Student: How does a nanobody grip a stretch of β-strands where greasy and aromatic side chains lie among polar and charged ones? The target is a TonB family protein from Sphingomonas.

Target sequence: MNPSIPSEVRKRGISGTAYLVCRVQRNKHLRNCSVLKETPAGSGFGAAALAASPKFRIYPPEVDGKPSDLAWVIVPIEYHFQE

Starting nanobody: QVQLVQSGGGLVQAGGSLRLSCAASVRGFIVAVLGWYRQAPGKQRELVADINLDGGTVYADSGKGRFTISRDNAKNTVYLQMNRLKPEDTAVYYCHALLWDGPLETAWGQGTQVTVSS

Predicted structure:
């Protein structure tokens, strides 16, 4: 999924990555997301990824051999600005 | 190098309170989530509470309304305030960290016994 480029980043014409950590629910929705890292630092890609995260759907993994409600997953979002 | 050092715990009468602390000594990792699990004899380890970098919390039903988790990001320390303790809360309590340096990694504290007498 390619979330919208933040408007400040679009004005500067840069690419980057945001890494979120979220709990995944059995219905594949995410909750309790937070920004681990954005590259470049200060880019705003983390905030953009958080804003888009309600649209993400991820299959919940098994944790400790059991189906897990609220398992933690890393969600990497790449932003590619094109001329 | 990762080390989680727990403090607090002990014996308390039913209705009493305890505060658990866990200080994380980590280098090269983002401490994404800090939390507390517990394990009573003969039972599986279960989540008590956890807290993410932004302060978002999840509580297990067993302690909801009685337990409060908090974290001090400057000290990489997580706390569990346990109020109105019941004998059912008797267990070894483990600090848990979800760490990130590319992959996610987990770390556990040494465990501390909490015993609630009736």
């Amino acid at each position: 999924m390619n979330p919208s480029i933040p408007s400040e980043v679009r004005k500067r014409g840069i690419s980057g990555t945001a890494y979120l950590v979220c709990r995944v629910q059995r219905n594949k929705h995410l909750r309790n997301c937070s920004v681990l890292k954005e590259t470049p630092a200060g880019s705003g890609f983390g905030a953009a990824a958080l804003a888009a995260s309600p649209k993400f759907r991820i299959y919940p993994p098994e944790v400790d051999g059991k189906p897990s409600d609220l398992a933690w997953v890393i969600v990497p979002i790449e932003y590619h600005f094109q001329e | 190098q990762v080390q989680l050092v727990q403090s607090g715990g002990g014996l308390v009468q039913a209705g009493g309170s305890l505060r658990l602390s866990c200080a994380a000594s980590v280098r090269g990792f983002i401490v994404a989530v800090l939390g507390w699990y517990r394990q009573a004899p003969g039972k599986q380890r279960e989540l008590v509470a956890d807290i993410n970098l932004d302060g978002g919390t999840v509580y297990a039903d067993s302690g909801k309304g009685r337990f409060t988790i908090s974290r001090d990001n400057a000290k990489n320390t997580v706390y569990l305030q346990m109020n109105r303790l019941k004998p059912e809360d008797t267990a070894v309590y483990y600090c848990h960290a979800l760490l990130w340096d590319g992959p996610l990694e987990t770390a556990w504290g040494q465990g501390t016994q909490v015993t609630v007498s009736s």

Tutor: It has to cover the nonpolar surface without stranding polar groups. All structures and outcomes here are a model's predictions, unverified by measurement. Numbering runs sequentially along each chain, not by an antibody scheme.

Student: The binder's W100, in CDR3, rests against target Y19, L36, K37 and I74. Does W100I disrupt association?

Tutor: Yes, severely, according to the prediction. No reliable bound arrangement emerges. Isoleucine probably cannot span the patch that the broad indole ring covers.

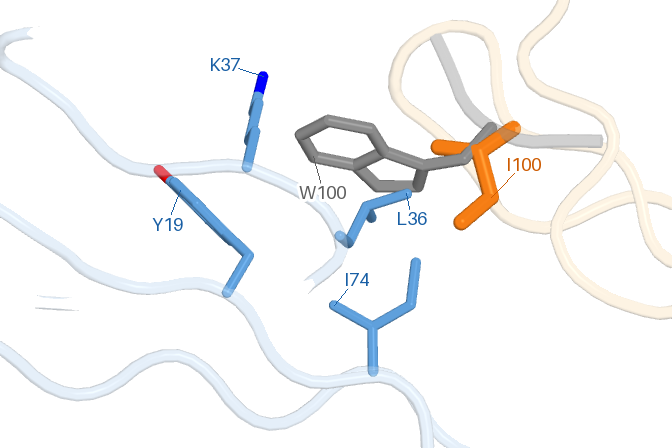
W100I beside target Y19, L36, K37 and I74, with the old side chain gray, the new orange and the target's residues blue. Here and below, any dashes link polar atoms that lie close in one sampled model; the discussion ignores those that don't recur across predictions.

Student: Binder N52 hydrogen-bonds to target N32's backbone, D54 and L98 meet target S34 and W72 respectively, and F29 has no steady partner. Are F29K, N52T, D54G and L98V tolerated together?

Tutor: Yes, and predicted affinity improves, so this becomes the parent for further changes. T52 fits against target N32, S34 and W72, G54's backbone hydrogen-bonds to S34, V98 still meets W72, and K29 stays free. Binder A32 and V33 pick up target L36 and V21 respectively. CDR2 may sit more snugly, but no single change can be credited.

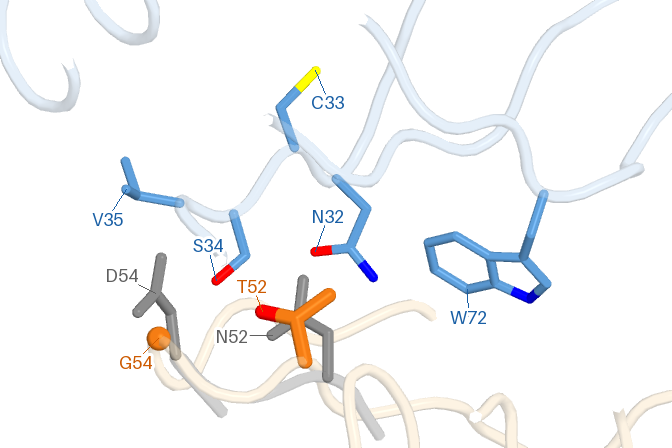
N52T and D54G beside target N32, S34 and W72.

Student: Given that backbone bond to target S34, is complex formation favored or disfavored by G54T?

Tutor: Neither, in the model, and the parent stays. T54 only grazes target S34 and V35, suggesting the bond is dispensable.

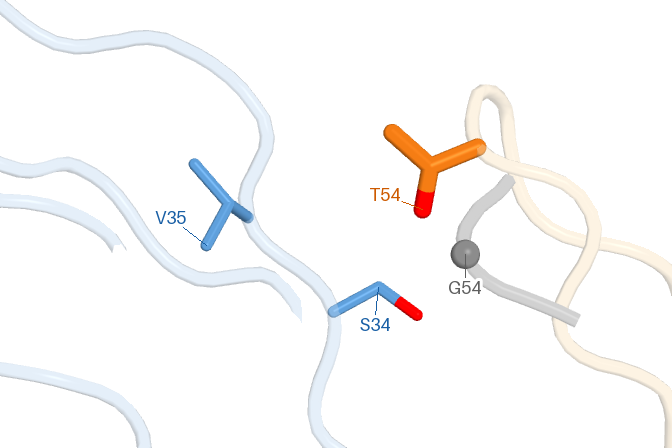
G54T beside target S34 and V35.

Student: Binder D50 forms a salt bridge with target R23 and touches W72, while L53 brushes target S34 and V35. Would D50L and L53V, with T52N and G54L alongside, bind weaker or stronger?

Tutor: Much weaker is the prediction, with no dependable placement. Removing target R23's charge partner may contribute, but four simultaneous changes obscure the cause.

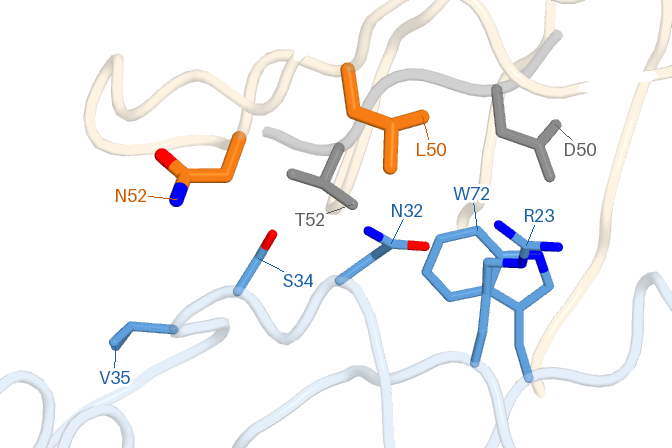
T52N and D50L beside target R23, N32, S34 and W72.

Student: Binder V33 touches target V21 and, like binder D50 and V98, target W72. Before I order V33I, D50G, V98F and W100N together, do they hurt binding?

Tutor: Yes, predicted binding suffers badly, and no convincing complex forms. Losing the binder's tryptophan could suffice, judging by W100I.

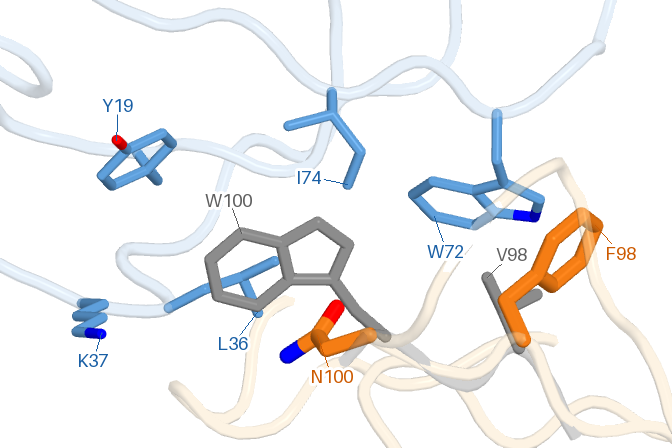
W100N and V98F, overlaid on the parent's pose, beside target Y19, L36, W72 and I74.

Student: Binder T57 only skims target N32. Is binding gained or reduced with T57K?

Tutor: Neither; computed binding is about the same, so T57 stays. Lysine also just skims that residue, probably remaining mostly in water.

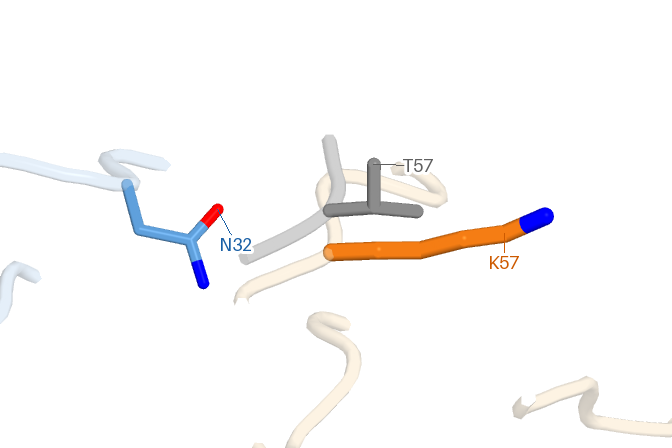
T57K beside target N32.

Student: Binder A32 meets target V21 and L36, G56 grazes target N32, and L104 lies along target W72, V73 and I74. Do A32F, G56E, V98Y and L104N disrupt association?

Tutor: Yes, modelled association is heavily disrupted, leaving the binder's position uncertain. The new rings may crowd the interface, and asparagine is a poor substitute for leucine on a greasy strand.

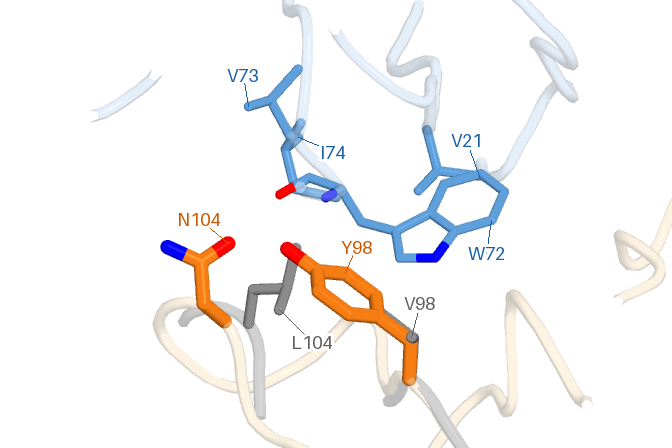
L104N and V98Y, overlaid on the parent's pose, beside target V21, W72, V73 and I74.

Student: Binder V58 leans on target N32, which G56 and T57 merely brush, and V98 meets target W72. Are G56N, T57N, V58N and V98Q tolerated?

Tutor: Yes, with expected affinity roughly unchanged, so the parent stays. N56 hydrogen-bonds to target S34 and C33's backbone, N57's backbone to target N32, and N58 to target R31. Q98 still touches target W72, though G54 loses its bond. The new bonds may only repay the cost of shedding water.

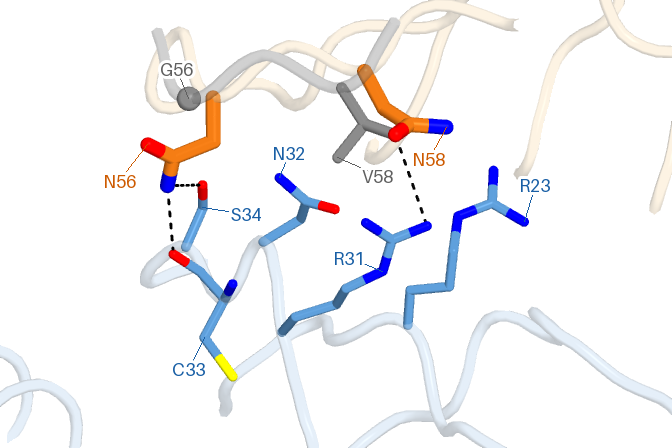
G56N and V58N beside target R31, N32, C33 and S34.

Student: Binder T52 nestles among target N32, S34 and W72. Is complex formation favored or disfavored by T52I?

Tutor: Disfavored, the model says. I52 keeps target S34 and W72 but loses N32, and binder V33 leaves target V21. This partly polar spot may prefer threonine's smaller size or its hydroxyl.

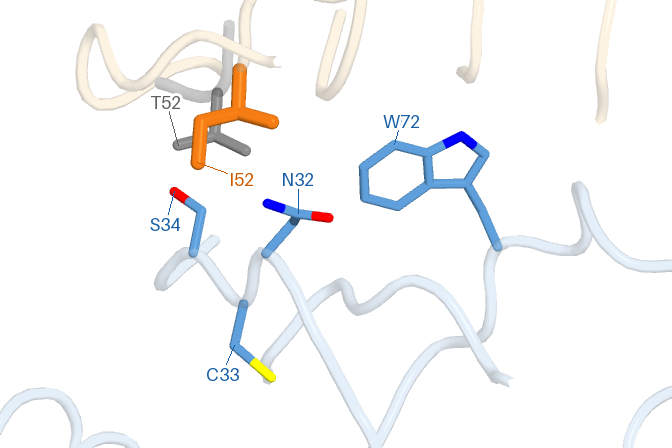
T52I beside target N32, S34 and W72.

Student: Binder V98 sits against target W72. Would V98L, restoring the starting residue, bind weaker than the parent, or stronger?

Tutor: Stronger, by prediction, making this the new parent. L98 meets the same ring, and its longer reach may fit better. A few contacts elsewhere lapse, including binder D50's with target W72, so contacts alone don't explain the gain.

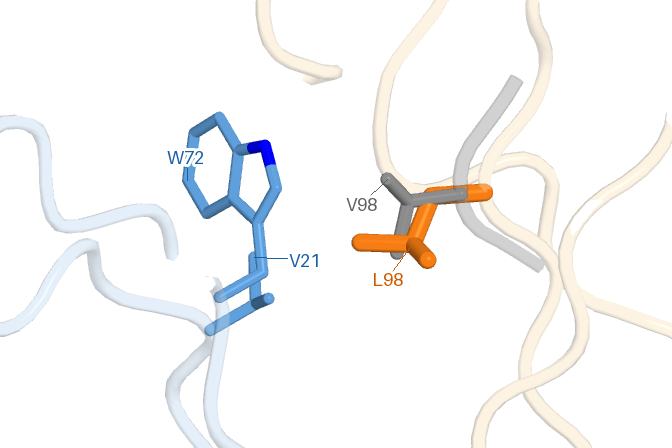
V98L beside target V21 and W72.

Student: Binder T52 now touches target S34 and W72. Before T52R goes on my order sheet, does it hurt?

Tutor: Yes, predicted binding suffers. R52 hydrogen-bonds to target S34 and N32's backbone, while binder G54 loses its bond. As with isoleucine, extra bulk may be the problem, despite the added contacts.

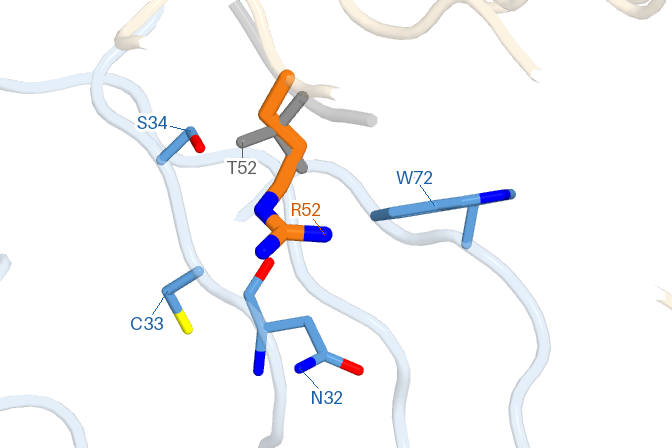
T52R beside target N32, S34 and W72.

Student: Binder A32, in CDR1, rests on target L36. Is binding gained or reduced with A32F alone?

Tutor: Greatly reduced in the model, which finds no trustworthy docking. There is probably room for a methyl group but not a ring.

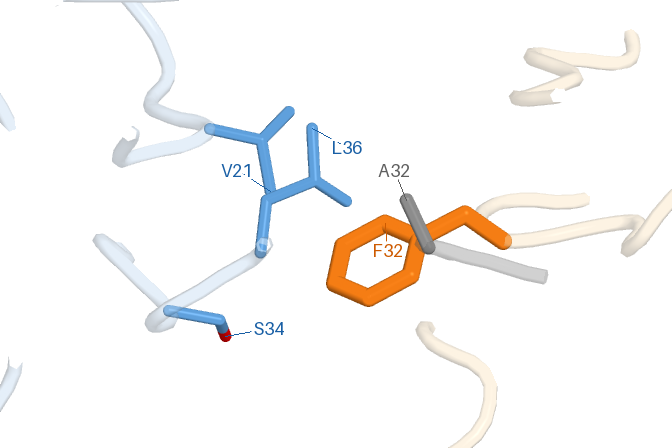
A32F beside target V21, S34 and L36.

Student: Binder I30 and L53 touch target L36, while V33 and L104 share target W72. Do I30F, V33F, L53N and L104Y disrupt association?

Tutor: Yes, predicted association falls sharply, with no well-defined complex. Three added rings may overfill the interface, though none is tested alone.

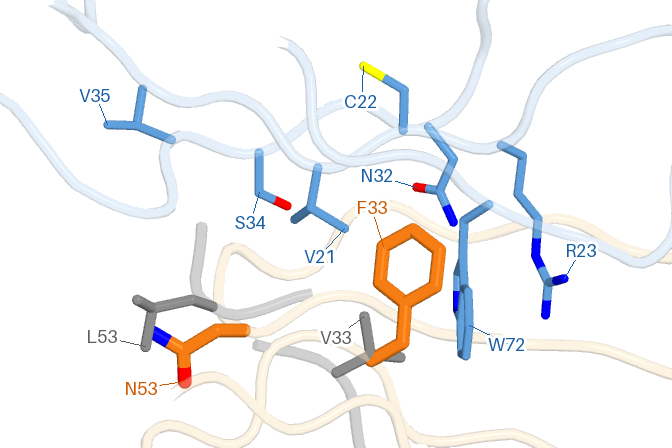
V33F and L53N beside target V21, S34, V35 and W72.

Student: Are A32Y, D50A, L98F and L104Y tolerated? Between them, the old residues engage target L36, R23 and the W72–I74 strand.

Tutor: No, much of the expected affinity is lost, and the binder has no clear seat. A32Y probably crowds as A32F seems to, and the other changes may contribute.

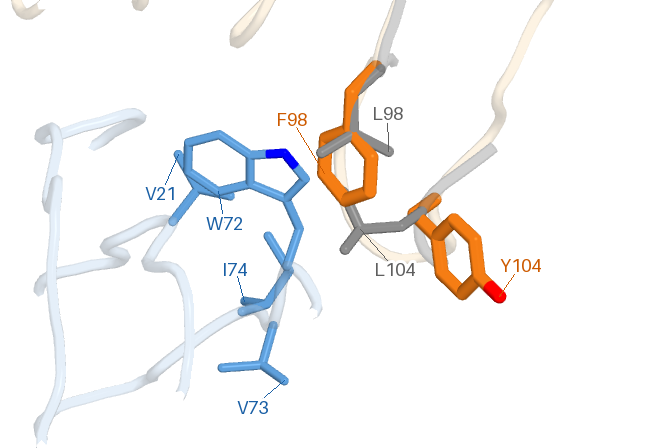
L98F and L104Y, overlaid on the parent's pose, beside target V21, W72, V73 and I74.

Student: Binder T52 and G54 engage target S34, V58 now grazes target N32, and E105 has no lasting contact. Is complex formation favored or disfavored by T52N, G54D, V58I and E105R?

Tutor: Strongly disfavored, as computed. N52 hydrogen-bonds to target N32, D54 and I58 meet target S34 and R23 respectively, and R105 stays unengaged. Binder A32 loses target L36, and L104 loses target V73. Restoring the starting residues at 52 and 54 may shift the binder, but their effect isn't isolated.

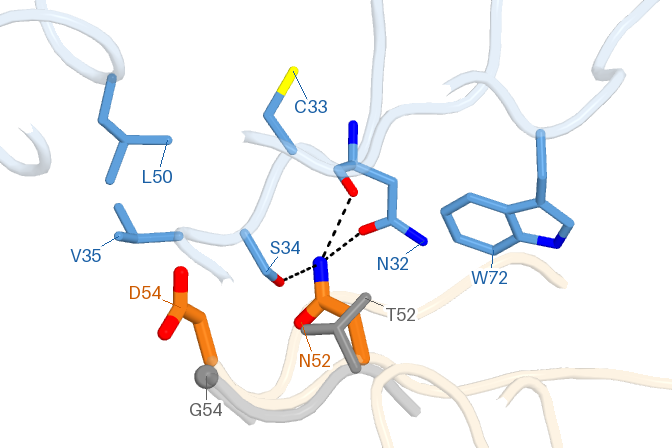
T52N and G54D beside target N32, S34 and W72.

Student: Binder G56 has no steady contact in this parent. Would G56V bind weaker or stronger?

Tutor: Much stronger, the model predicts, and the change is kept. V56 settles against target N32 and S34, and binder T52 reaches target V21. Binder D50 trades its salt bridge for packing and a hydrogen bond with target W72, while G54's bond disappears. Valine may fill a gap at less cost in shed water than asparagine.

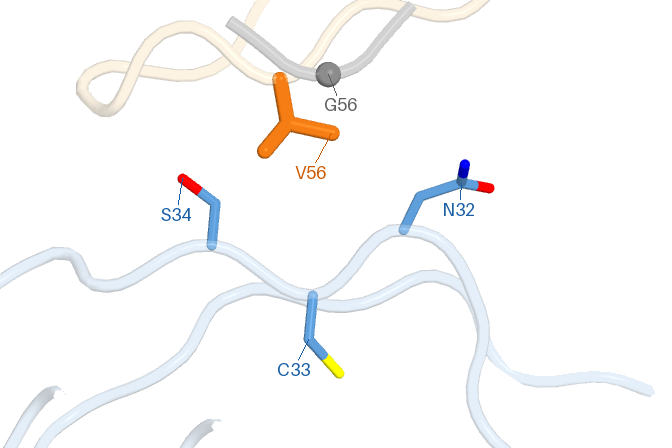
G56V beside target N32, C33 and S34.

Student: Which design comes out best overall?

Tutor: That variant, predicted to bind far better than the start, with a confidently modelled interface. It carries F29K, N52T, D54G and G56V.

Final nanobody: QVQLVQSGGGLVQAGGSLRLSCAASVRGKIVAVLGWYRQAPGKQRELVADITLGGVTVYADSGKGRFTISRDNAKNTVYLQMNRLKPEDTAVYYCHALLWDGPLETAWGQGTQVTVSS

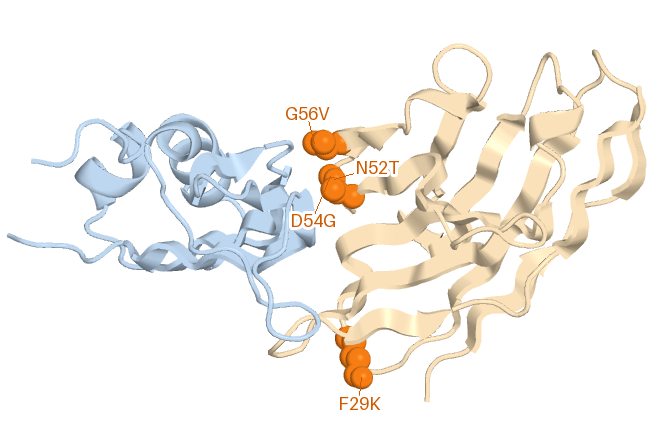
The final complex, with the target pale blue, the binder pale orange and side chains that differ from the start as orange spheres.

Student: So what does this target want from a binder?

Tutor: The predictions favor a hydrophobic CDR3: a broad W100 over target Y19, L36, K37 and I74, leucine rather than valine at 98 against target W72, and L104 along that strand. In CDR1, they favor a small A32 against target L36, with V33 beside target W72.

In CDR2, they favor compact T52 and V56 around target S34. Binder L53 covers target L36, and D50 and V58 meet target W72, although these three, like V33 and L104, are never changed alone. Binder positions 54 and 57 allow some variation.

Avoid shrinking the binder's W100, putting a ring at its position 32, or enlarging T52. Close fit appears to count for more here than extra hydrogen bonds.